# Side-chain swaps in a nanobody designed against a HicB-like antitoxin

The target is a HicB-like antitoxin domain-containing protein from a Rhodospirillales toxin-antitoxin system.

Target sequence: MAARYYPAILEKSSTGFGVHFPDLDGCTSAGETMEQAAANAEEALALHLSGMRKDGDRIPEPTPLDQVRADPDVTEAARILVRADLPAGRCAST

Starting nanobody, numbered sequentially along the chain: DVQLQASGGGSVQAGGSLRLSCVASQNLPDSWFAGWYRQVPGSQRERVALIRGSRTLYAGSVEGRFTISRDNAKNSIYLQMNNLKPEDSAVYYCRAFGFSDYWGQGTQVTVSS

Modelled complex:
Amino acid sequence: MAARYYPAILEKSSTGFGVHFPDLDGCTSAGETMEQAAANAEEALALHLSGMRKDGDRIPEPTPLDQVRADPDVTEAARILVRADLPAGRCAST
Amino acid sequence: DVQLQASGGGSVQAGGSLRLSCVASQNLPDSWFAGWYRQVPGSQRERVALIRGSRTLYAGSVEGRFTISRDNAKNSIYLQMNNLKPEDSAVYYCRAFGFSDYWGQGTQVTVSS
């Protein structure tokens, strides 16, 4: 297994927190607290990548956290790195 | 408040099968994660299987032997465990989480060689 770290954006909403991954469309989580949303993001990432591998999709390389662009339409509360463990060796071709 | 009740554990010989069930006291949104985790005394709880919508994930040690499924009409989460090994012995906990996070009380699985 090889570790990769994907940047995730925590968003503040009126009811709690959401999380999305700039590199992975549709990979999201939520939680009542920032801590819950962040913990759920780890599970969301693992599940999303597992699905991409099963579908034969190319897994994007993580964007470095300091290169992630701000979205003015998002009330950003935090940026975090989320660990994913991937099988060693070749993944689906780029 | 949601309550999860896990059942189906027991003792079985190596190579045998068990089916764990987890019933939620109310609807679990399809957008929530559902999963099974296990813990051996003195170790950290580990993820065994996870499901959200049509996507599933398994620990490498159980892939090909265990199958997670979800029946929203019955508010139930299942774990079919085939070809059981002594290292699968643990307390198994079901979990449903999304906006909130709920855990079952656990059910013991014991596999003898």
């Amino acid at each position: 297994m090889a570790a990769r770290y994907y940047p995730a954006i925590l968003e503040k909403s009126s009811t709690g927190f959401g999380v999305h991954f700039p590199d992975l469309d549709g990979c999201t989580s939520a939680g009542e607290t920032m801590e819950q949303a962040a913990a759920n993001a780890e599970e969301a990432l693992a599940l999303h990548l597992s699905g991409m591998r099963k579908d034969g999709d190319r897994i994007p390389e993580p964007t470095p956290l300091d290169q992630v662009r701000a979205d003015p339409d998002v009330t950003e509360a935090a940026r975090i790195l989320v660990r994913a463990d991937l099988p060693a060796g070749r993944c689906a071709s780029t | 408040d949601v309550q999860l009740q896990a059942s189906g554990g027991g003792s079985v010989q190596a190579g045998g099968s068990l089916r764990l069930s987890c019933v939620a006291s109310q609807n679990l949104p399809d957008s929530w994660f559902a999963g099974w985790y296990r813990q051996v005394p003195g170790s950290q709880r580990e993820r065994v299987a996870l499901i959200r919508g049509s996507r599933t994930l398994y620990a490498g040690s159980v892939e090909g032997r265990f199958t997670i499924s979800r029946d929203n009409a019955k508010n139930s989460i299942y774990l079919q465990m085939n070809n059981l090994k002594p290292e699968d012995s643990a307390v198994y906990y079901c979990r449903a989480f999304g906006f909130s996070d709920y855990w079952g009380q656990g059910t013991q699985v014991t596999v003898s060689s």

The structures below are computed, and every verdict on binding is a prediction drawn from them rather than a measurement.

## The CDR3 loop

The first candidate carries F97I, replacing a CDR3 phenylalanine that rests against Asn40 and Glu43 on a target helix. It is predicted to bind far worse than the starting nanobody, which remains the parent sequence. No reliable binding mode emerges, possibly because isoleucine cannot reproduce the broad, flat contact of the ring.

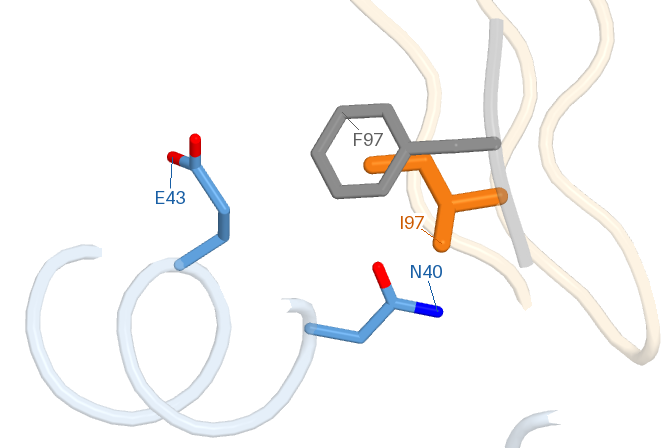
F97I beside target Asn40 and Glu43, with the old side chain gray, the new one orange and target residues blue. The close-ups each come from a single predicted structure, whose polar contacts are dashed; a bond that most other predictions lack is treated as absent in the text.

Two positions along, F99I replaces a ring that touches target Thr15, Gly16, Gly31 and Glu32 and shares a backbone hydrogen bond with Glu32. This swap is predicted to stabilize the complex greatly, and the candidate becomes the parent sequence. Ile99 keeps the backbone bond and trades Gly16 for Ala30. Elsewhere, binder Arg95 gains a hydrogen bond to target Asn40, and binder Leu50 takes over from Arg52 against target Leu47. A compact side chain may let the whole nanobody seat more closely.

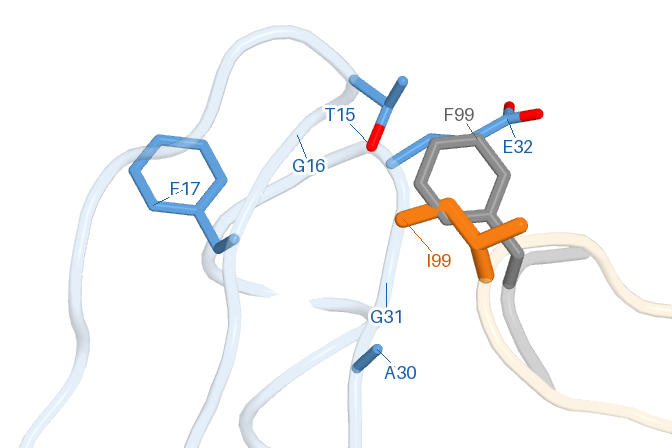
F99I with target Thr15, Gly16, Phe17, Ala30, Gly31 and Glu32.

## CDR2 and CDR3 along the target's helix and strand

In CDR2, R52E reverses the charge of an arginine that hydrogen-bonds to both the backbone and side chain of target Thr28. The candidate is predicted to bind worse and is set aside. Glu52 lies against target Leu47 without either bond. Glutamate cannot donate hydrogen bonds as arginine does, and a new bond from binder Tyr37 to target Glu43 apparently fails to compensate.

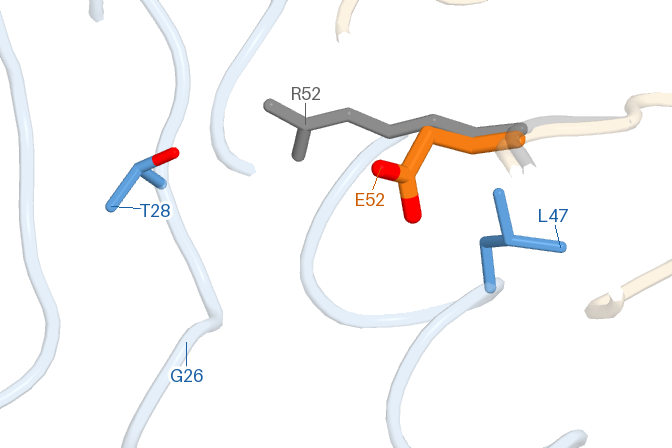
R52E with target Gly26, Thr28 and Leu47.

R55S shortens a CDR2 arginine that lies across target Leu47 and Gly51, hydrogen-bonds to His48 and forms a salt bridge with Asp55. The swap is predicted to destabilize the complex, so the arginine stays. Serine retains only the Leu47 contact and probably offers too little nonpolar surface to offset what is lost.

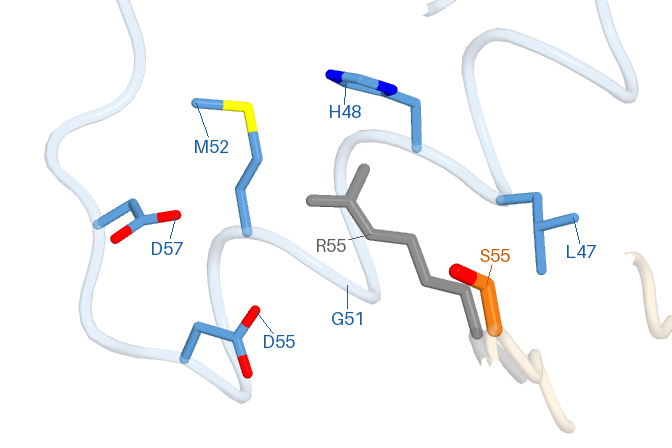
R55S with target Leu47, His48, Gly51, Met52, Asp55 and Asp57.

Back in CDR3, I99Y replaces the isoleucine that meets target Thr15, Ala30, Gly31 and Glu32. This candidate is predicted to bind worse than the parent sequence and is dropped. Tyr99 preserves the backbone bond but no longer packs against Gly31 or Glu32. Both aromatic residues trail isoleucine here, suggesting that the site suits a smaller aliphatic group.

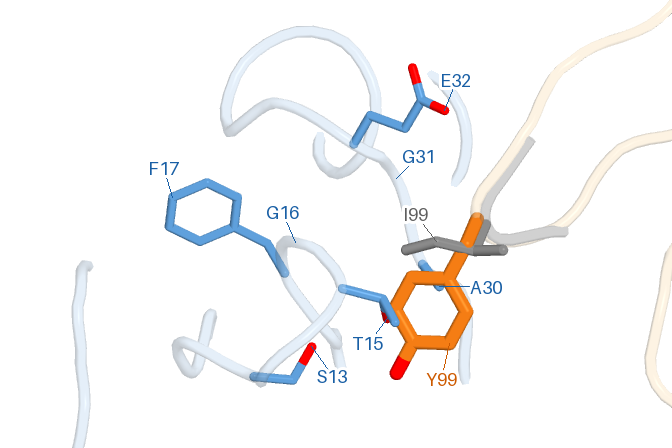
I99Y with target Ser13, Thr15, Gly16, Phe17, Ala30, Gly31 and Glu32.

I51T alters a CDR2 residue that only grazes target Leu47. The candidate is predicted to bind better and becomes the parent sequence. Thr51 is just as peripheral, but binder Tyr37 gains a hydrogen bond to target Glu43. The benefit is probably indirect, although that bond also appears with R52E and so does not guarantee improvement.

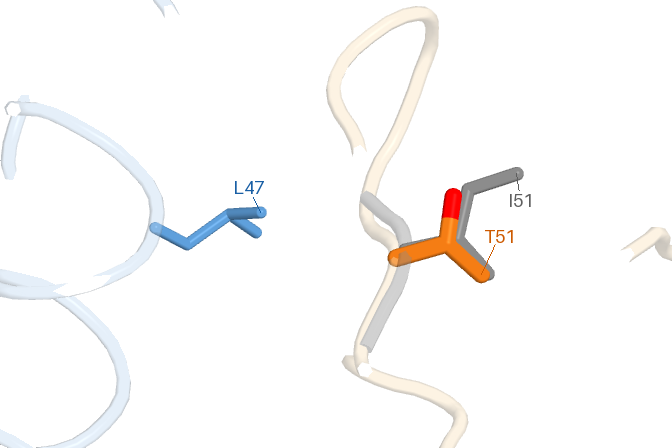
I51T with target Leu47.

D101E lengthens a CDR3 acid that makes only glancing contact with target Gln36 and Asn40. Predicted binding is essentially unchanged, and the parent sequence is retained. Glu101 reaches far enough to hydrogen-bond to Gln36, but a bond at the rim may offer little over one to water.

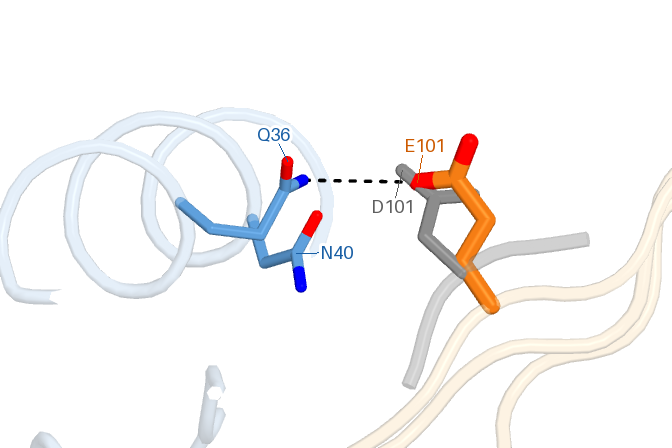
D101E with target Gln36 and Asn40.

G98D adds a side chain where the CDR3 glycine brushes target Ala30, Gly31 and Asn40. The complex is predicted to be about as stable as before, and the swap is not adopted. Asp98 bonds to Asn40 through its backbone, so the added carboxylate seems to contribute little.

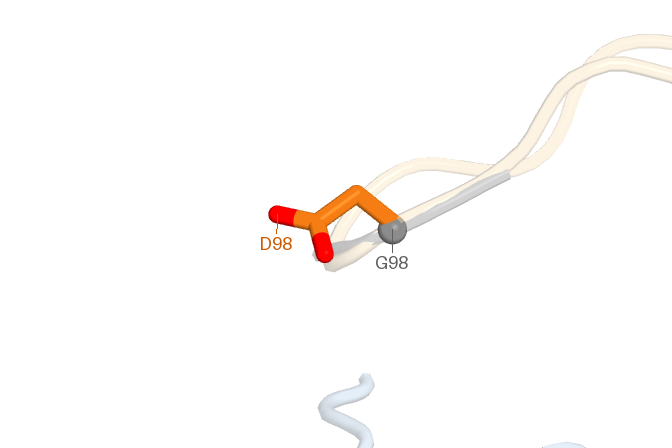
G98D, with no target residue near enough to be drawn.

## Binder position 55 and its neighbours

One candidate combines R55H, L57W and S100K. In the parent sequence, binder Arg55 spans the target helix from Leu47 to Asp55, binder Leu57 sits against Ala46, Leu47 and Ser50, and binder Ser100 hydrogen-bonds to Glu32. Together the swaps are predicted to destabilize the complex severely, and all are discarded. The candidate has no dependable pose. Two new rings might crowd the helix, but no single swap can be blamed.

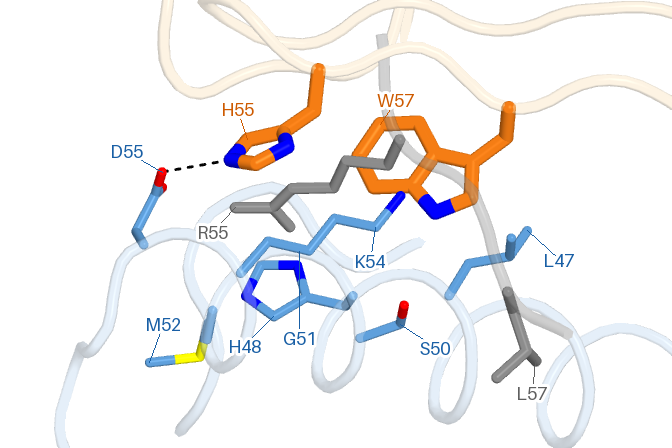
R55H and L57W with target Leu47, His48, Ser50, Gly51, Met52, Lys54 and Asp55.

R55I exchanges the same arginine, with its polar links to target His48 and Asp55, for a branched hydrocarbon. The candidate is predicted to bind about as well as the parent sequence, which stays in place. Ile55 touches only target Leu47, and binder Arg52 loses its bond to the Thr28 side chain. The polar links at position 55 thus appear dispensable, perhaps because isoleucine covers Leu47 more effectively than serine.

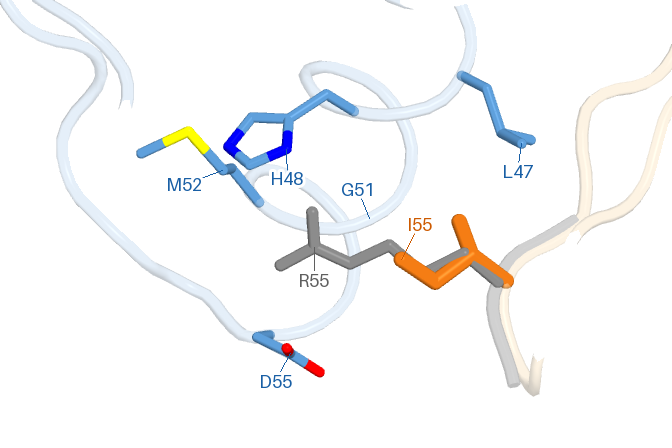
R55I with target Leu47, His48, Gly51, Met52 and Asp55.

R55F puts an aromatic ring where the arginine crosses target Leu47 and Gly51. Binding is predicted to be much worse, and the candidate is rejected. It cannot be placed on the target with confidence. Hydrophobicity alone seems insufficient, since a rigid ring may not fit where an aliphatic chain does.

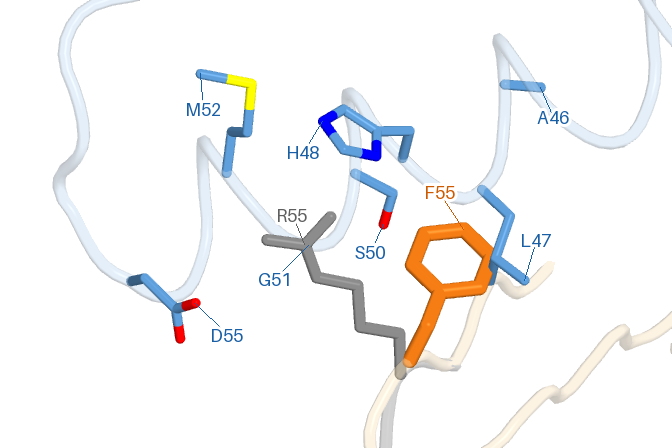
R55F laid onto the parent sequence's pose, with target Ala46, Leu47, His48, Ser50, Gly51, Met52 and Asp55.

## The surface around target Glu43 and Leu47

L50N makes a polar residue of the CDR2 leucine that presses on target Glu43 and Leu47. The swap is predicted to destabilize the complex sharply and is not kept. Asn50 hydrogen-bonds to Glu43 but gives up the packing. Although binder Arg55 now packs against target His48, it loses its salt bridge, and binder Tyr37 and Arg95 lose their hydrogen bonds to Glu43 and Asn40. The leucine's fit probably holds these surrounding contacts in register.

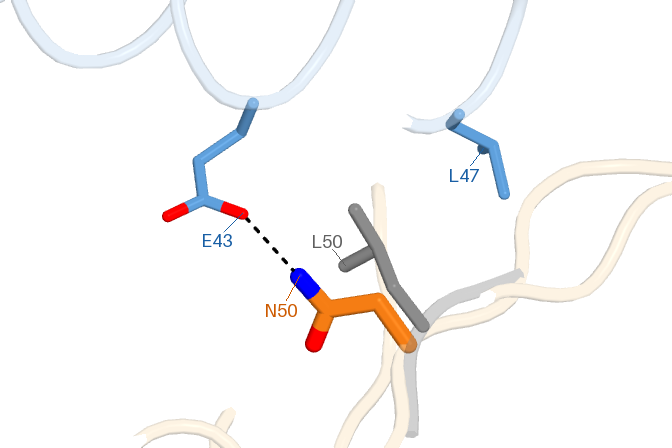
L50N with target Glu43 and Leu47.

In CDR1, F33H replaces a phenylalanine lying against target Ala44 and Leu47. The candidate is predicted to bind worse, leaving the parent sequence unchanged. His33 keeps Ala44 but loses Leu47, as might be expected of a smaller, more polar ring on a hydrophobic patch.

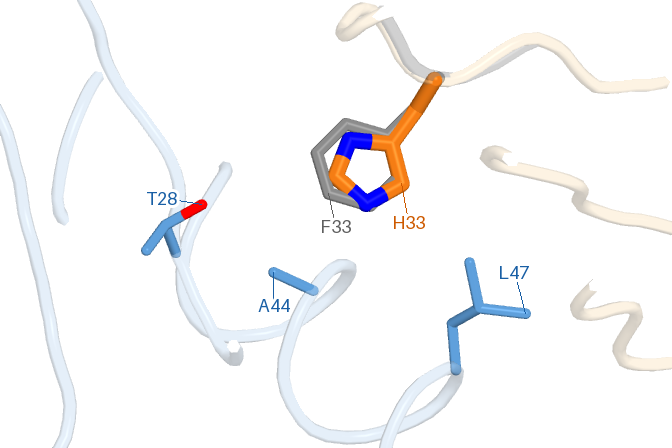
F33H with target Thr28, Ala44 and Leu47.

L50I only moves the branch point of the side chain that contacts target Glu43 and Leu47. This candidate is predicted to bind far worse and is set aside. Ile50 touches the same residues, while binder Arg52 loses its bond to the target Thr28 side chain. These contacts hardly explain so large a drop, though leucine's exact shape may matter.

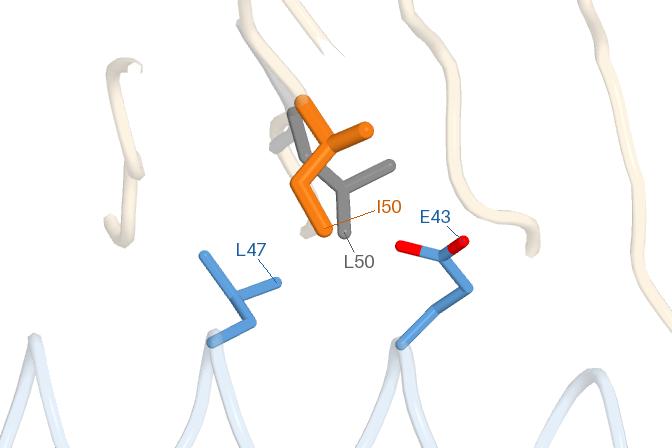
L50I with target Glu43 and Leu47.

## Combinations across the CDRs

G98D, S100Y and D101E arrive together in CDR3, where binder Ser100 hydrogen-bonds to target Glu32, and Gly98 and Asp101 skim the surface near target Asn40. The combination is predicted to stabilize the complex and becomes the parent sequence. Tyr100 packs against Glu32, binder Ile99 gains contact with target Gly16, and both acids remain marginal. Since G98D and D101E are each neutral alone, the tyrosine is a plausible contributor, but it is never tested separately and the swaps may cooperate.

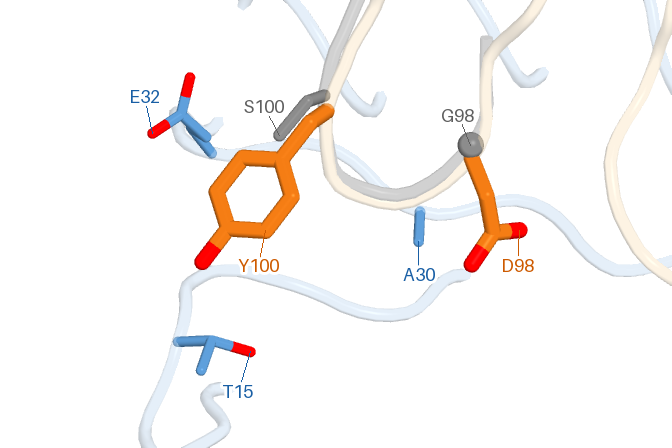
G98D and S100Y with target Thr15, Ala30 and Glu32.

Another candidate joins F33L, L50F and T56S. Binder Phe33 now contacts target Ser29, Ala44 and Leu47, binder Leu50 contacts Glu43 and Leu47, and binder Thr56 hydrogen-bonds to Ser50 and Lys54. The result is predicted to bind much worse, and none of the swaps is retained. No credible complex is obtained. Reshaping two side chains on target Leu47 may spoil the fit, although the individual effects cannot be separated.

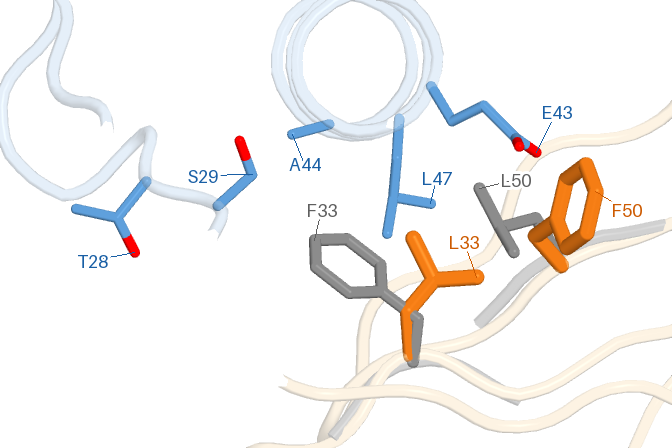
F33L and L50F laid onto the parent sequence's pose, with target Thr28, Ser29, Glu43, Ala44 and Leu47.

T51I, R95I and E101P change two lightly engaged binder residues, near target Leu47 and Gln36, along with the arginine that bonds to Asn40 and forms a salt bridge with Glu43. A large destabilization of the complex is predicted, so the parent sequence stands. The binding mode is again unresolved. Losing the salt bridge is a plausible cause, but the candidate also undoes I51T and introduces a proline that could distort CDR3.

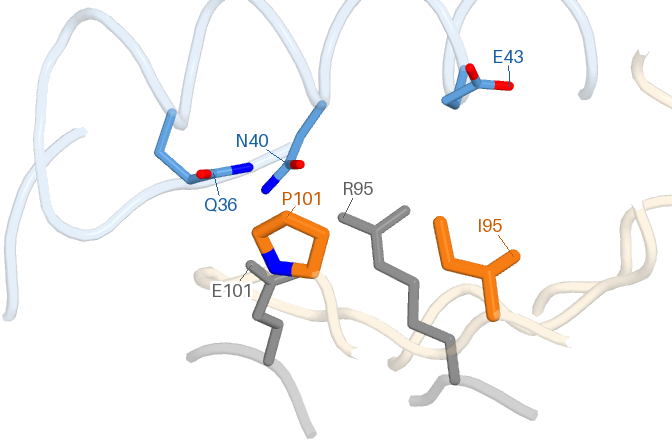
R95I and E101P with target Gln36, Asn40 and Glu43.

## What the target asks of a binder

The best candidate carries I51T, G98D, F99I, S100Y and D101E. It has a confidently modelled interface and is predicted to bind far better than the starting nanobody.

Its sequence is: DVQLQASGGGSVQAGGSLRLSCVASQNLPDSWFAGWYRQVPGSQRERVALTRGSRTLYAGSVEGRFTISRDNAKNSIYLQMNNLKPEDSAVYYCRAFDIYEYWGQGTQVTVSS

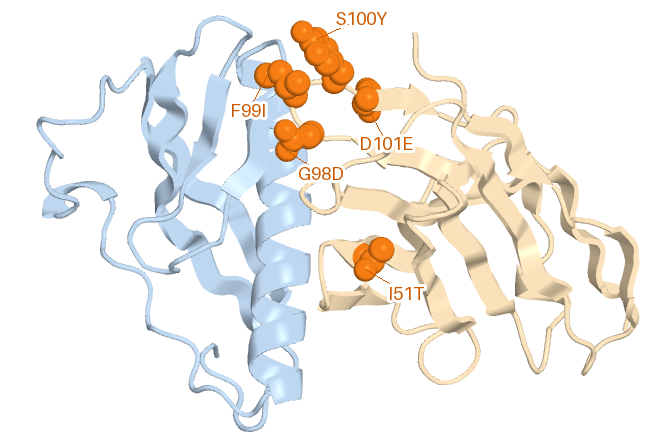
The final complex, with the target pale blue, the binder pale orange and side chains that differ from the start as orange spheres.

The predictions favor closely fitted nonpolar side chains along the target helix from Asn40 to Leu47: phenylalanine at binder positions 33 and 97 and leucine at 50, with binder Leu57 alongside. Polar contacts surround this core. Binder Arg47 pairs with target Glu42 and Glu43, binder Arg95 and Tyr37 also engage Glu43, and binder Thr56 bonds to target Ser50 and Lys54, though none of these is tested alone. Arginine is preferred over glutamate at binder position 52, facing target Thr28, and position 55 accepts arginine or isoleucine.

At the target's strand and loops around Ala30 and Glu32, the predictions favor a compact isoleucine at binder position 99, with its backbone bond intact. They also favor Thr51 in CDR2, and Tyr100 in the company of Asp98 and Glu101. They argue against aromatic rings at 99, serine or phenylalanine at 55, histidine at 33, isoleucine at 97, and asparagine or even isoleucine at 50. An added hydrogen bond is, by itself, a poor guide to predicted binding on this target.